# Antibody mutations at the surface of an archaeal PRC-barrel protein

The target was a PRC-barrel domain-containing protein from Archaea, possibly a single domain of it. Its site spanned strands, loops and helices, with hydrophobic side chains lying among lysines and aspartates.

Target sequence: MVLELNVTERKDVITKDGKKIGTLIGANVDTKTWTVLTLVVEVFKEVIEDLKIKKSVLKAPKITLKTDIVSVVGDVVQLSVDIKELKDYI

Starting antibody Fv: VH: EVQLVESGGGLVQPGGSLRLSCAASGFDLDDHRMHWVRQAPGKGLEWVASINLFIDNRSYADSVKGRFTISADTSKNTAYLQMNSLRAEDTAVYYCARDAQELDVPLDYLDYWGQGTLVTVSS VL: DIQMTQSPSSLSASVGDRVTITCRASQSNSYRLAWYQQKPGKAPKLLIYSASTLASGVPSRFSGSRSGTDFTLTISSLQPEDFATYYCQQYGSKGHRITFGQGTKVEIK

In silico complex, binder last:
């Protein structure tokens, strides 16, 4: 079973090539293993165009990112891949 | 009721082409990653290709890259595998399979499979 | 990509036996390993996902476990319908790429 958690501190999410793609708003957790499966990221419109994501009709688009590509969580969430590789982890 | 039905298999000569279809029902093809997995006679399972329509992302095994193209027609809720420049080693049963998903989170396992369609590449 | 080494390649067993099948992943990364059962002429069927969670309708004699990069499928008391080939599956280094083990054929003794 997957449990969606929200976060109150909205950290910037930054790719390996230094692109700020949006802000962290939550996580999805597997309640059997208590493993964080994905981060929930609210992404900028320009990122939607770059990734060709289907547009949300009601609010700013969100994506789920596999945690495999999170290298550091500090003042920001640092990803280990360039923006062009991001699609492989959604 | 989720169902996947493959079609389009048959006998083809080396260098020929075939297009496989995977008709989906009971779910929206847009909502799941879809995969093609093949099994040569008497052999194990081999992943071939994947598509994620949400982000328009496609992936291929090295053995088929440049020769096979995965695609989908959402109006028909059908995925396709275009196979070009076929070789004898492409002879296999081809399955389509759905990647599981919960709350837009990919779960990384194949929860539904079709019954497969046989492709035979022979002179 | 993650390489999956499955062992044994085949085994013979009797009804009632405890059967153990192992998959070793080349990298330690997650609990995202699945086990499938395939009978001759049929498509594979999901048994276990997330290393240890039984799929719907799968008998409790099936279980899965993980220790580091070693994943184990156990059948506690083999039944006649359990004679089949079993595959493990995990994702490779890129998110949509998939790796299967080479399979384990369980035959009647």
């Amino acid at each position: 079973m997957v449990l969606e958690l929200n976060v109150t501190e909205r950290k910037d999410v930054i790719t390996k090539d230094g692109k700020k793609i949006g802000t962290l708003i939550g996580a999805n957790v597997d309640t059997k293993t208590w493993t964080v499966l994905t981060l929930v990221v609210e992404v900028f419109k320009e990122v939607i165009e770059d990734l060709k994501i289907k547009k949300s009709v009601l609010k700013a688009p969100k994506i789920t990112l596999k945690t495999d590509i999170v290298s550091v969580v500090g003042d920001v969430v640092q990803l280990s891949v360039d923006i062009k590789e991001l699609k492989d982890y959604i | 009721e989720v169902q996947l039905v493959e079609s389009g298999g048959g006998l083809v000569q080396p260098g020929g082409s075939l297009r496989l279809s995977c008709a989906a029902s009971g779910f929206d093809l847009d909502d799941h990653r879809m995969h093609w997995v093949r099994q040569a006679p008497g052999k194990g399972l081999e992943w071939v290709a994947s598509i994620n329509l949400f982000i328009d992302n496609r992936s291929y095994a090295d053995s088929v890259k440049g020769r096979f193209t995965i695609s989908a027609d959402t109006s028909k809720n059908t995925a396709y595998l275009q196979m070009n420049s076929l070789r004898a080693e492409d002879t296999a049963v081809y399955y389509c399979a759905r990647d599981a998903q919960e709350l837009d989170v990919p779960l990384d396992y194949l929860d539904y499979w079709g019954q497969g369609t046989l492709v035979t590449v022979s002179s | 990509d993650i390489q999956m080494t499955q062992s044994p390649s085949s085994l013979s067993a009797s009804v009632g036996d405890r059967v153990t099948i192992t998959c070793r992943a080349s990298q330690s990364n997650s609990y995202r390993l699945a086990w499938y059962q395939q009978k001759p002429g049929k498509a594979p069927k999901l048994l276990i996902y997330s290393a240890s969670t039984l799929a719907s309708g799968v008998p409790s004699r099936f279980s899965g476990s993980r220790s580091g990069t070693d994943f184990t499928l156990t059948i506690s008391s083999l039944q006649p319908e359990d004679f089949a080939t079993y595959y493990c599956q995990q994702y490779g280094s890129k998110g949509h790429r998939i790796t299967f083990g080479q399979g384990t054929k369980v035959e009647i003794k």

All structures and binding effects here were computed, and only experiments could confirm them. H: and L: mark the antibody's heavy and light chains, target residues have no prefix, and numbering is sequential along each chain. Each mutant was compared with the parent, the best design up to that point.

## L:Y91D + L:H96N

This CDR-L3 mutant ranked worse than the parent. L:Tyr91 had grazed Lys66, and L:His96 had rested against Asp88. An aspartate near a lysine might seem attractive, but losing both rings may have cost packing. The mutant could not be placed reliably, so its contacts were unknown.

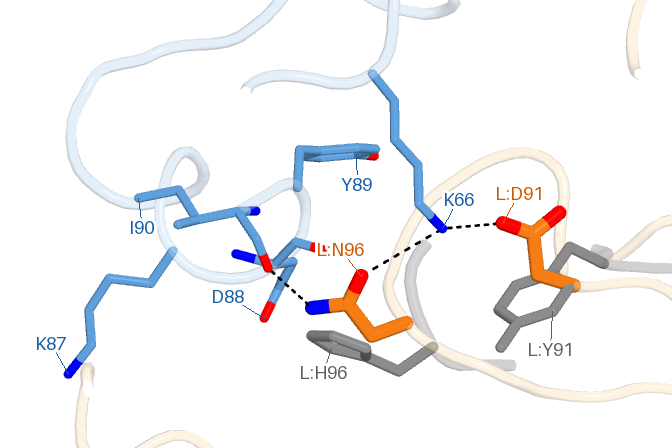
L:Y91D + L:H96N near Lys66 and Asp88, with old side chains gray, new ones orange and target residues blue. The close-ups each come from a single predicted structure, whose polar contacts are dashed; the text follows the consensus of the predictions, so the two can differ.

## H:D30L + H:E102W

The predicted effect of H:D30L + H:E102W was negative. In the parent, H:Asp30 in CDR-H1 formed a salt bridge with Lys54, while H:Glu102 in CDR-H3 hydrogen-bonded to the Val2 backbone. Hydrophobic replacements probably forfeited these interactions, although no dependable model of the complex emerged.

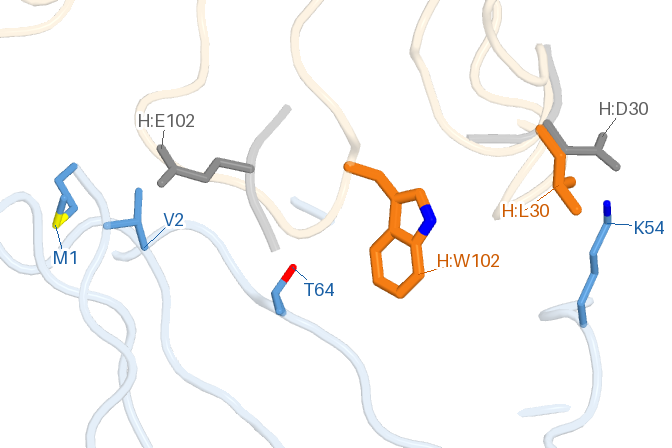
H:D30L + H:E102W laid onto the parent's pose, near Val2 and Lys54.

## H:L53Y + L:G95R

These mutations were predicted to be tolerated, without benefit, and were not kept. H:Tyr53 in CDR-H2 packed against Lys54, which leucine had only brushed. L:Arg95 in CDR-L3 retained the backbone hydrogen bond with Asp88 and reached Ile90. Losses elsewhere, including the salt bridge from H:Asp108 to Lys66, may have offset the gains.

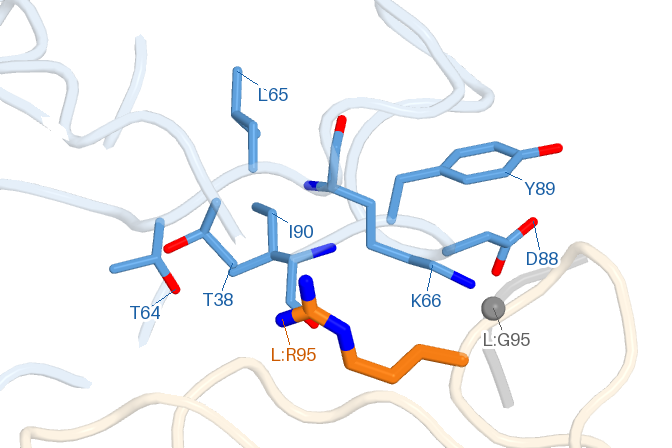
L:G95R beside Lys66, Asp88 and Ile90.

## H:D56R + H:V105P

H:D56R + H:V105P was expected to hurt. H:Asp56 in CDR-H2 had lain at the edge of Lys87, and H:Val105 in CDR-H3 against Asn28 and Leu37. Arginine could have repelled the lysine, or proline could have strained its loop, but the mutant's placement was too uncertain to tell.

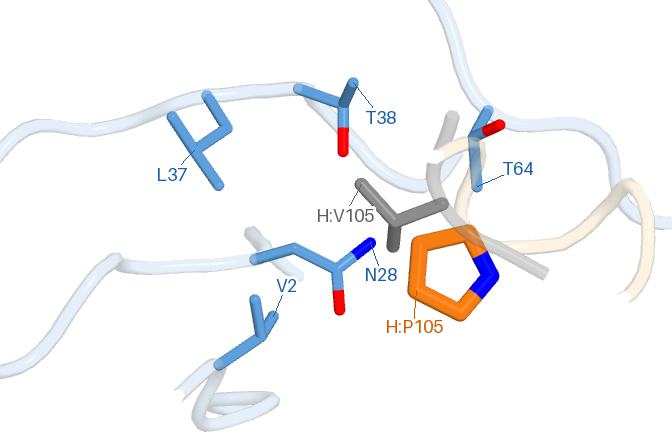
H:V105P near Asn28 and Leu37.

## H:F54Y + L:N29L + L:R32Y + L:L33F

This mutant ranked better and became the parent. In CDR-L1, L:Arg32 had held a positive charge close to Lys66. L:Tyr32 instead packed against that lysine, kept the Leu37 contacts and added a hydrogen bond to the Thr67 backbone. In CDR-H2, H:Tyr54 stayed on Ile53, reached Leu58 and Ile90, and hydrogen-bonded to the backbones of Lys54 and Lys62.

Neither L:29 nor L:33 made steady target contact before or after. Relief of charge repulsion plausibly helped, but the antibody also shifted on the target, and no mutation could be credited alone.

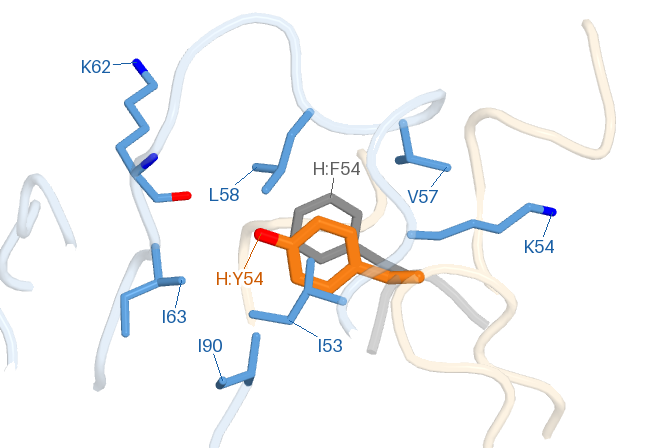
H:F54Y among Ile53, Lys54, Leu58, Lys62 and Ile90.

## H:I55N + H:L107D + L:Y32L + L:G95W

The combination was predicted to be severely damaging. H:Ile55 had packed against Ile53 and Lys87, and H:Leu107 against Thr38 and Lys66, roles probably ill suited to short polar residues. Leucine lacked the hydroxyl of L:Tyr32, and tryptophan may have crowded the spot where L:Gly95 met the Asp88 backbone. No reliable complex was available to check these ideas.

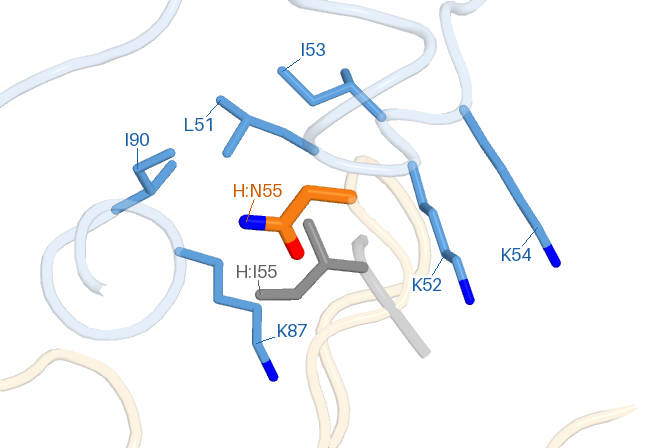
H:I55N near Ile53, Lys87 and Ile90.

## H:N52W + L:T53Q

H:N52W + L:T53Q ranked worse. H:Asn52 in CDR-H2 had hydrogen-bonded to the backbone of Ile90, whereas tryptophan hardly reached that residue. L:Gln53 in CDR-L2 leaned on Lys32, but the antibody shifted, taking H:Tyr54 off Ile90 and H:Pro106 off Thr64. The bulky indole may have disturbed the surrounding fit.

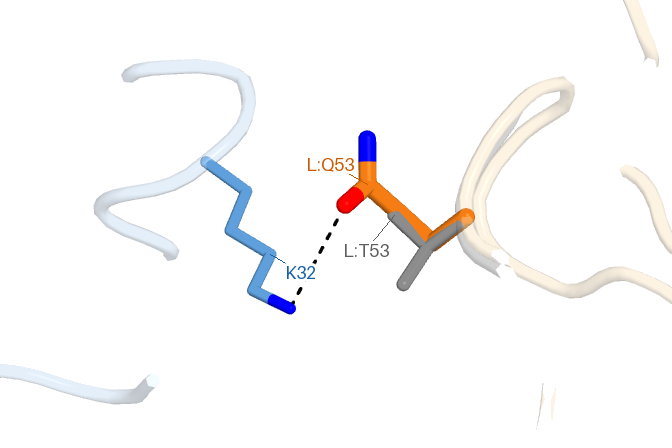
L:T53Q beside Lys32, with the parent laid onto the mutant's pose.

## L:Y32I + L:Y91Q

Replacing these tyrosines had a strongly negative predicted effect. L:Tyr32 had spanned Leu37, Lys66 and Thr67, and the L:Tyr91 backbone had hydrogen-bonded to Lys66. No convincing binding geometry was found for the mutant. The rings may have shaped a seat for the lysine that smaller side chains could not reproduce.

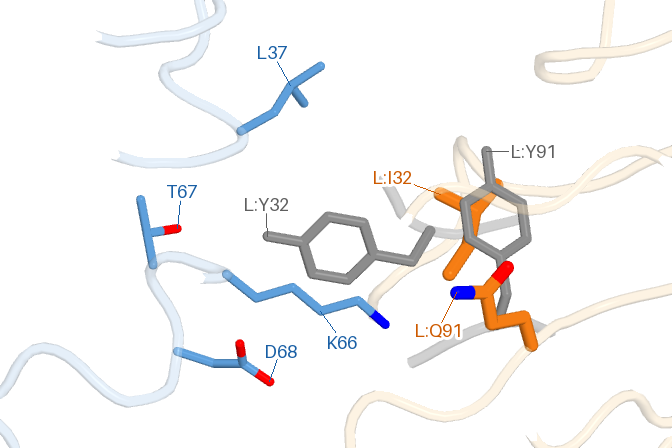
L:Y32I + L:Y91Q around Leu37, Lys66 and Thr67.

## L:L29V + L:T53N

L:L29V + L:T53N was expected to help, and both mutations were carried forward. L:Thr53 had only skimmed Met1, Asp30 and Lys32. Asparagine hydrogen-bonded to Asp30 and the Met1 backbone while packing against Lys32, suggesting that its short amide suited this polar patch. H:Asp104 also gained a backbone-to-backbone bond with Thr64. L:Val29, like leucine, made no steady contact, though an indirect contribution remained possible.

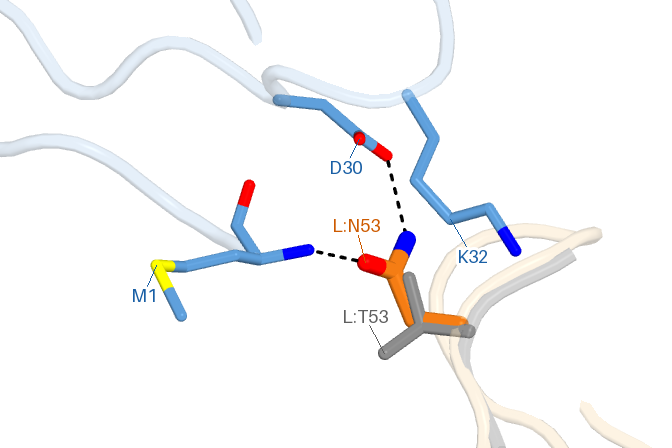
L:T53N with Met1, Asp30 and Lys32.

## H:D31S + H:L103P + L:N53Y + L:Y91E

This mutant ranked far worse. L:Tyr53 kept asparagine's hydrogen-bond partners and added packing, and L:Glu91 formed a salt bridge with Lys66. However, H:Ser31 lost a marginal contact with Lys59, and L:Tyr32 lost a hydrogen bond to Thr67. These contacts did not explain so large a drop. Neither residue at H:103 steadily touched the target, but proline might have constrained CDR-H3.

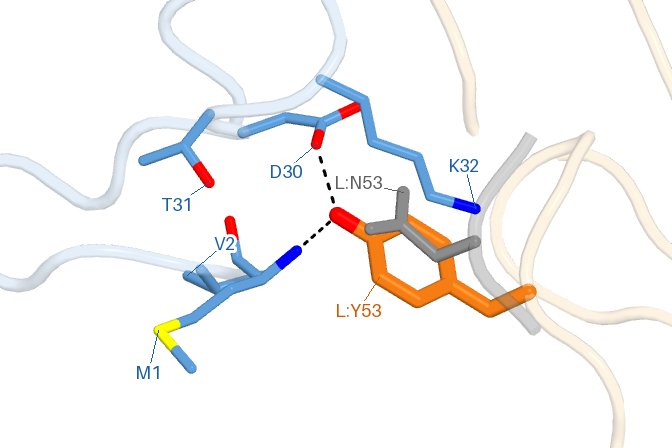
L:N53Y near Met1, Asp30 and Lys32.

## H:N57K + L:N53F

H:N57K + L:N53F was predicted to be highly damaging. H:Lys57 made a salt bridge with Asp88, where asparagine had merely grazed Lys87. L:Phe53 covered Met1, Asp30 and Lys32 without asparagine's hydrogen bonds, possibly leaving polar groups unsatisfied. H:Tyr54 also lost its packing on Ile90, and L:Tyr32 a bond to Thr67.

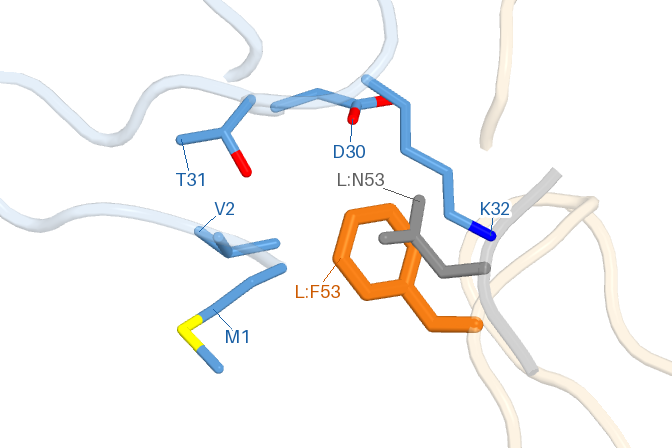
L:N53F beside Met1, Asp30 and Lys32.

## H:L53Y + H:D104W

The predicted effect was positive, and this mutant became the parent. H:Trp104 in CDR-H3 preserved the backbone pairing with Thr64 and added packing against Ile53, Lys54, Ile63 and Ile90. H:Tyr53 lost leucine's faint contact with Lys54. Covering the hydrophobic patch may have outweighed the hydrogen bonds lost by H:Asn52 and H:Tyr54.

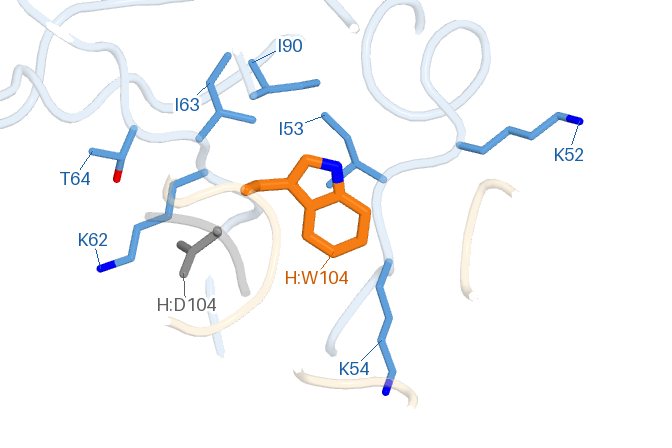
H:D104W among Ile53, Lys54, Ile63, Thr64 and Ile90.

## H:Y54F + H:W104D

These reversions to the starting residues ranked better and were kept. With tryptophan at H:104, H:Tyr54 had packed only against Lys54. Now H:Phe54 covered Ile53, Leu58, Ile63 and Ile90, H:Asp104 held Thr64, and H:Asn52 regained its bond to Ile90. The rings at H:54 and H:104 had probably competed for one patch, which phenylalanine could fill while leaving room for its neighbors.

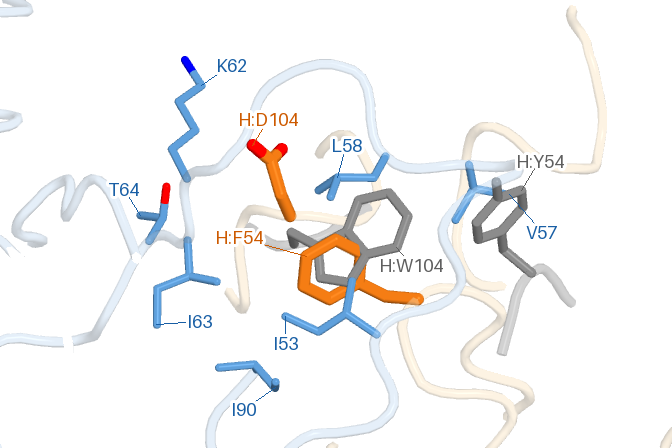
H:Y54F + H:W104D near Ile53, Leu58, Ile63, Thr64 and Ile90, with the parent laid onto the mutant's pose.

## H:L107N + L:K94N

H:L107N + L:K94N was expected to hurt badly. H:Asn107 gave up leucine's packing against Thr38 and Lys66. In CDR-L3, L:Lys94 had lain along Asp88 and Tyr89, but asparagine only brushed Tyr89. H:Phe54 also lost Leu58, Ile63 and Ile90, suggesting that the loosening spread across the interface.

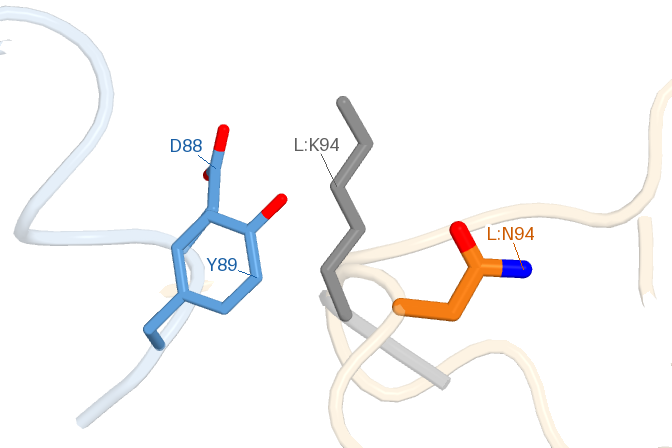
L:K94N beside Asp88 and Tyr89.

## H:F54Y + H:I55V + L:Y32F + L:N53Y

This mutant ranked worse than the parent. H:Tyr54 bonded to the Lys62 backbone but lost Leu58 and Ile63, and the shorter H:Val55 lost Ile53. L:Phe32 still packed against Leu37 and Lys66, without tyrosine's hydrogen bonds. L:Tyr53 kept its polar partners and packed more widely, apparently too little to compensate.

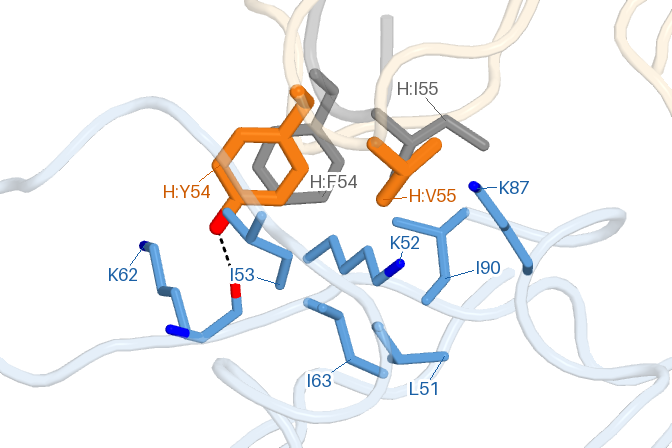
H:F54Y + H:I55V near Ile53, Lys62, Ile63, Lys87 and Ile90.

## H:L53Y + L:N29V + L:R32Y + L:L33F + L:T53N

The best design came from the H:Y54F + H:W104D step and carried these five net mutations. It ranked far better than the starting antibody, with a confidently predicted interface.

Final sequence: VH: EVQLVESGGGLVQPGGSLRLSCAASGFDLDDHRMHWVRQAPGKGLEWVASINYFIDNRSYADSVKGRFTISADTSKNTAYLQMNSLRAEDTAVYYCARDAQELDVPLDYLDYWGQGTLVTVSS VL: DIQMTQSPSSLSASVGDRVTITCRASQSVSYYFAWYQQKPGKAPKLLIYSASNLASGVPSRFSGSRSGTDFTLTISSLQPEDFATYYCQQYGSKGHRITFGQGTKVEIK

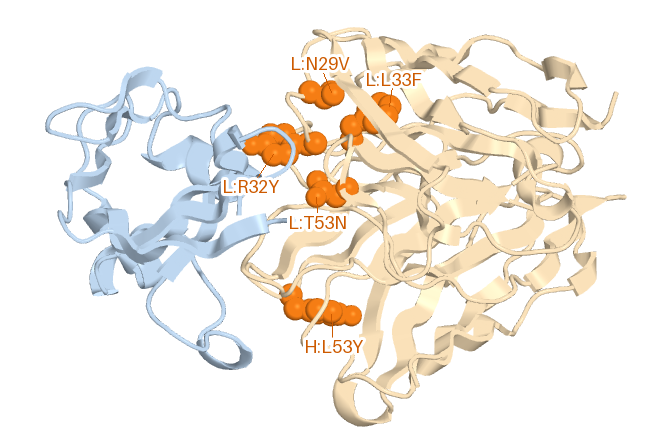
The final complex, with the target pale blue, the antibody pale orange and side chains that differ from the start as orange spheres.

The predictions favored one aromatic ring on the patch formed by Ile53, Leu58, Ile63 and Ile90, best supplied by H:Phe54, with hydrophobic H:Ile55 and small, polar H:Asn52 alongside. Around Lys66, they favored uncharged residues: H:Pro106, H:Leu107, L:Tyr91 and L:Tyr32, which also hydrogen-bonded to Leu37 and Thr67. A short amide at L:53 suited Met1 and Asp30. Backbone bonds tied H:Asp104 to Thr64 and L:Gly95 to Asp88, beside the long side chain of L:Lys94.

Mutants ranked lower when they included short polar residues at H:107, tryptophan at H:52, aromatics at L:53, or replacements for L:Tyr32 or L:Tyr91. New salt bridges did not rescue them. Because mutations always came in groups, each of these preferences remained an inference.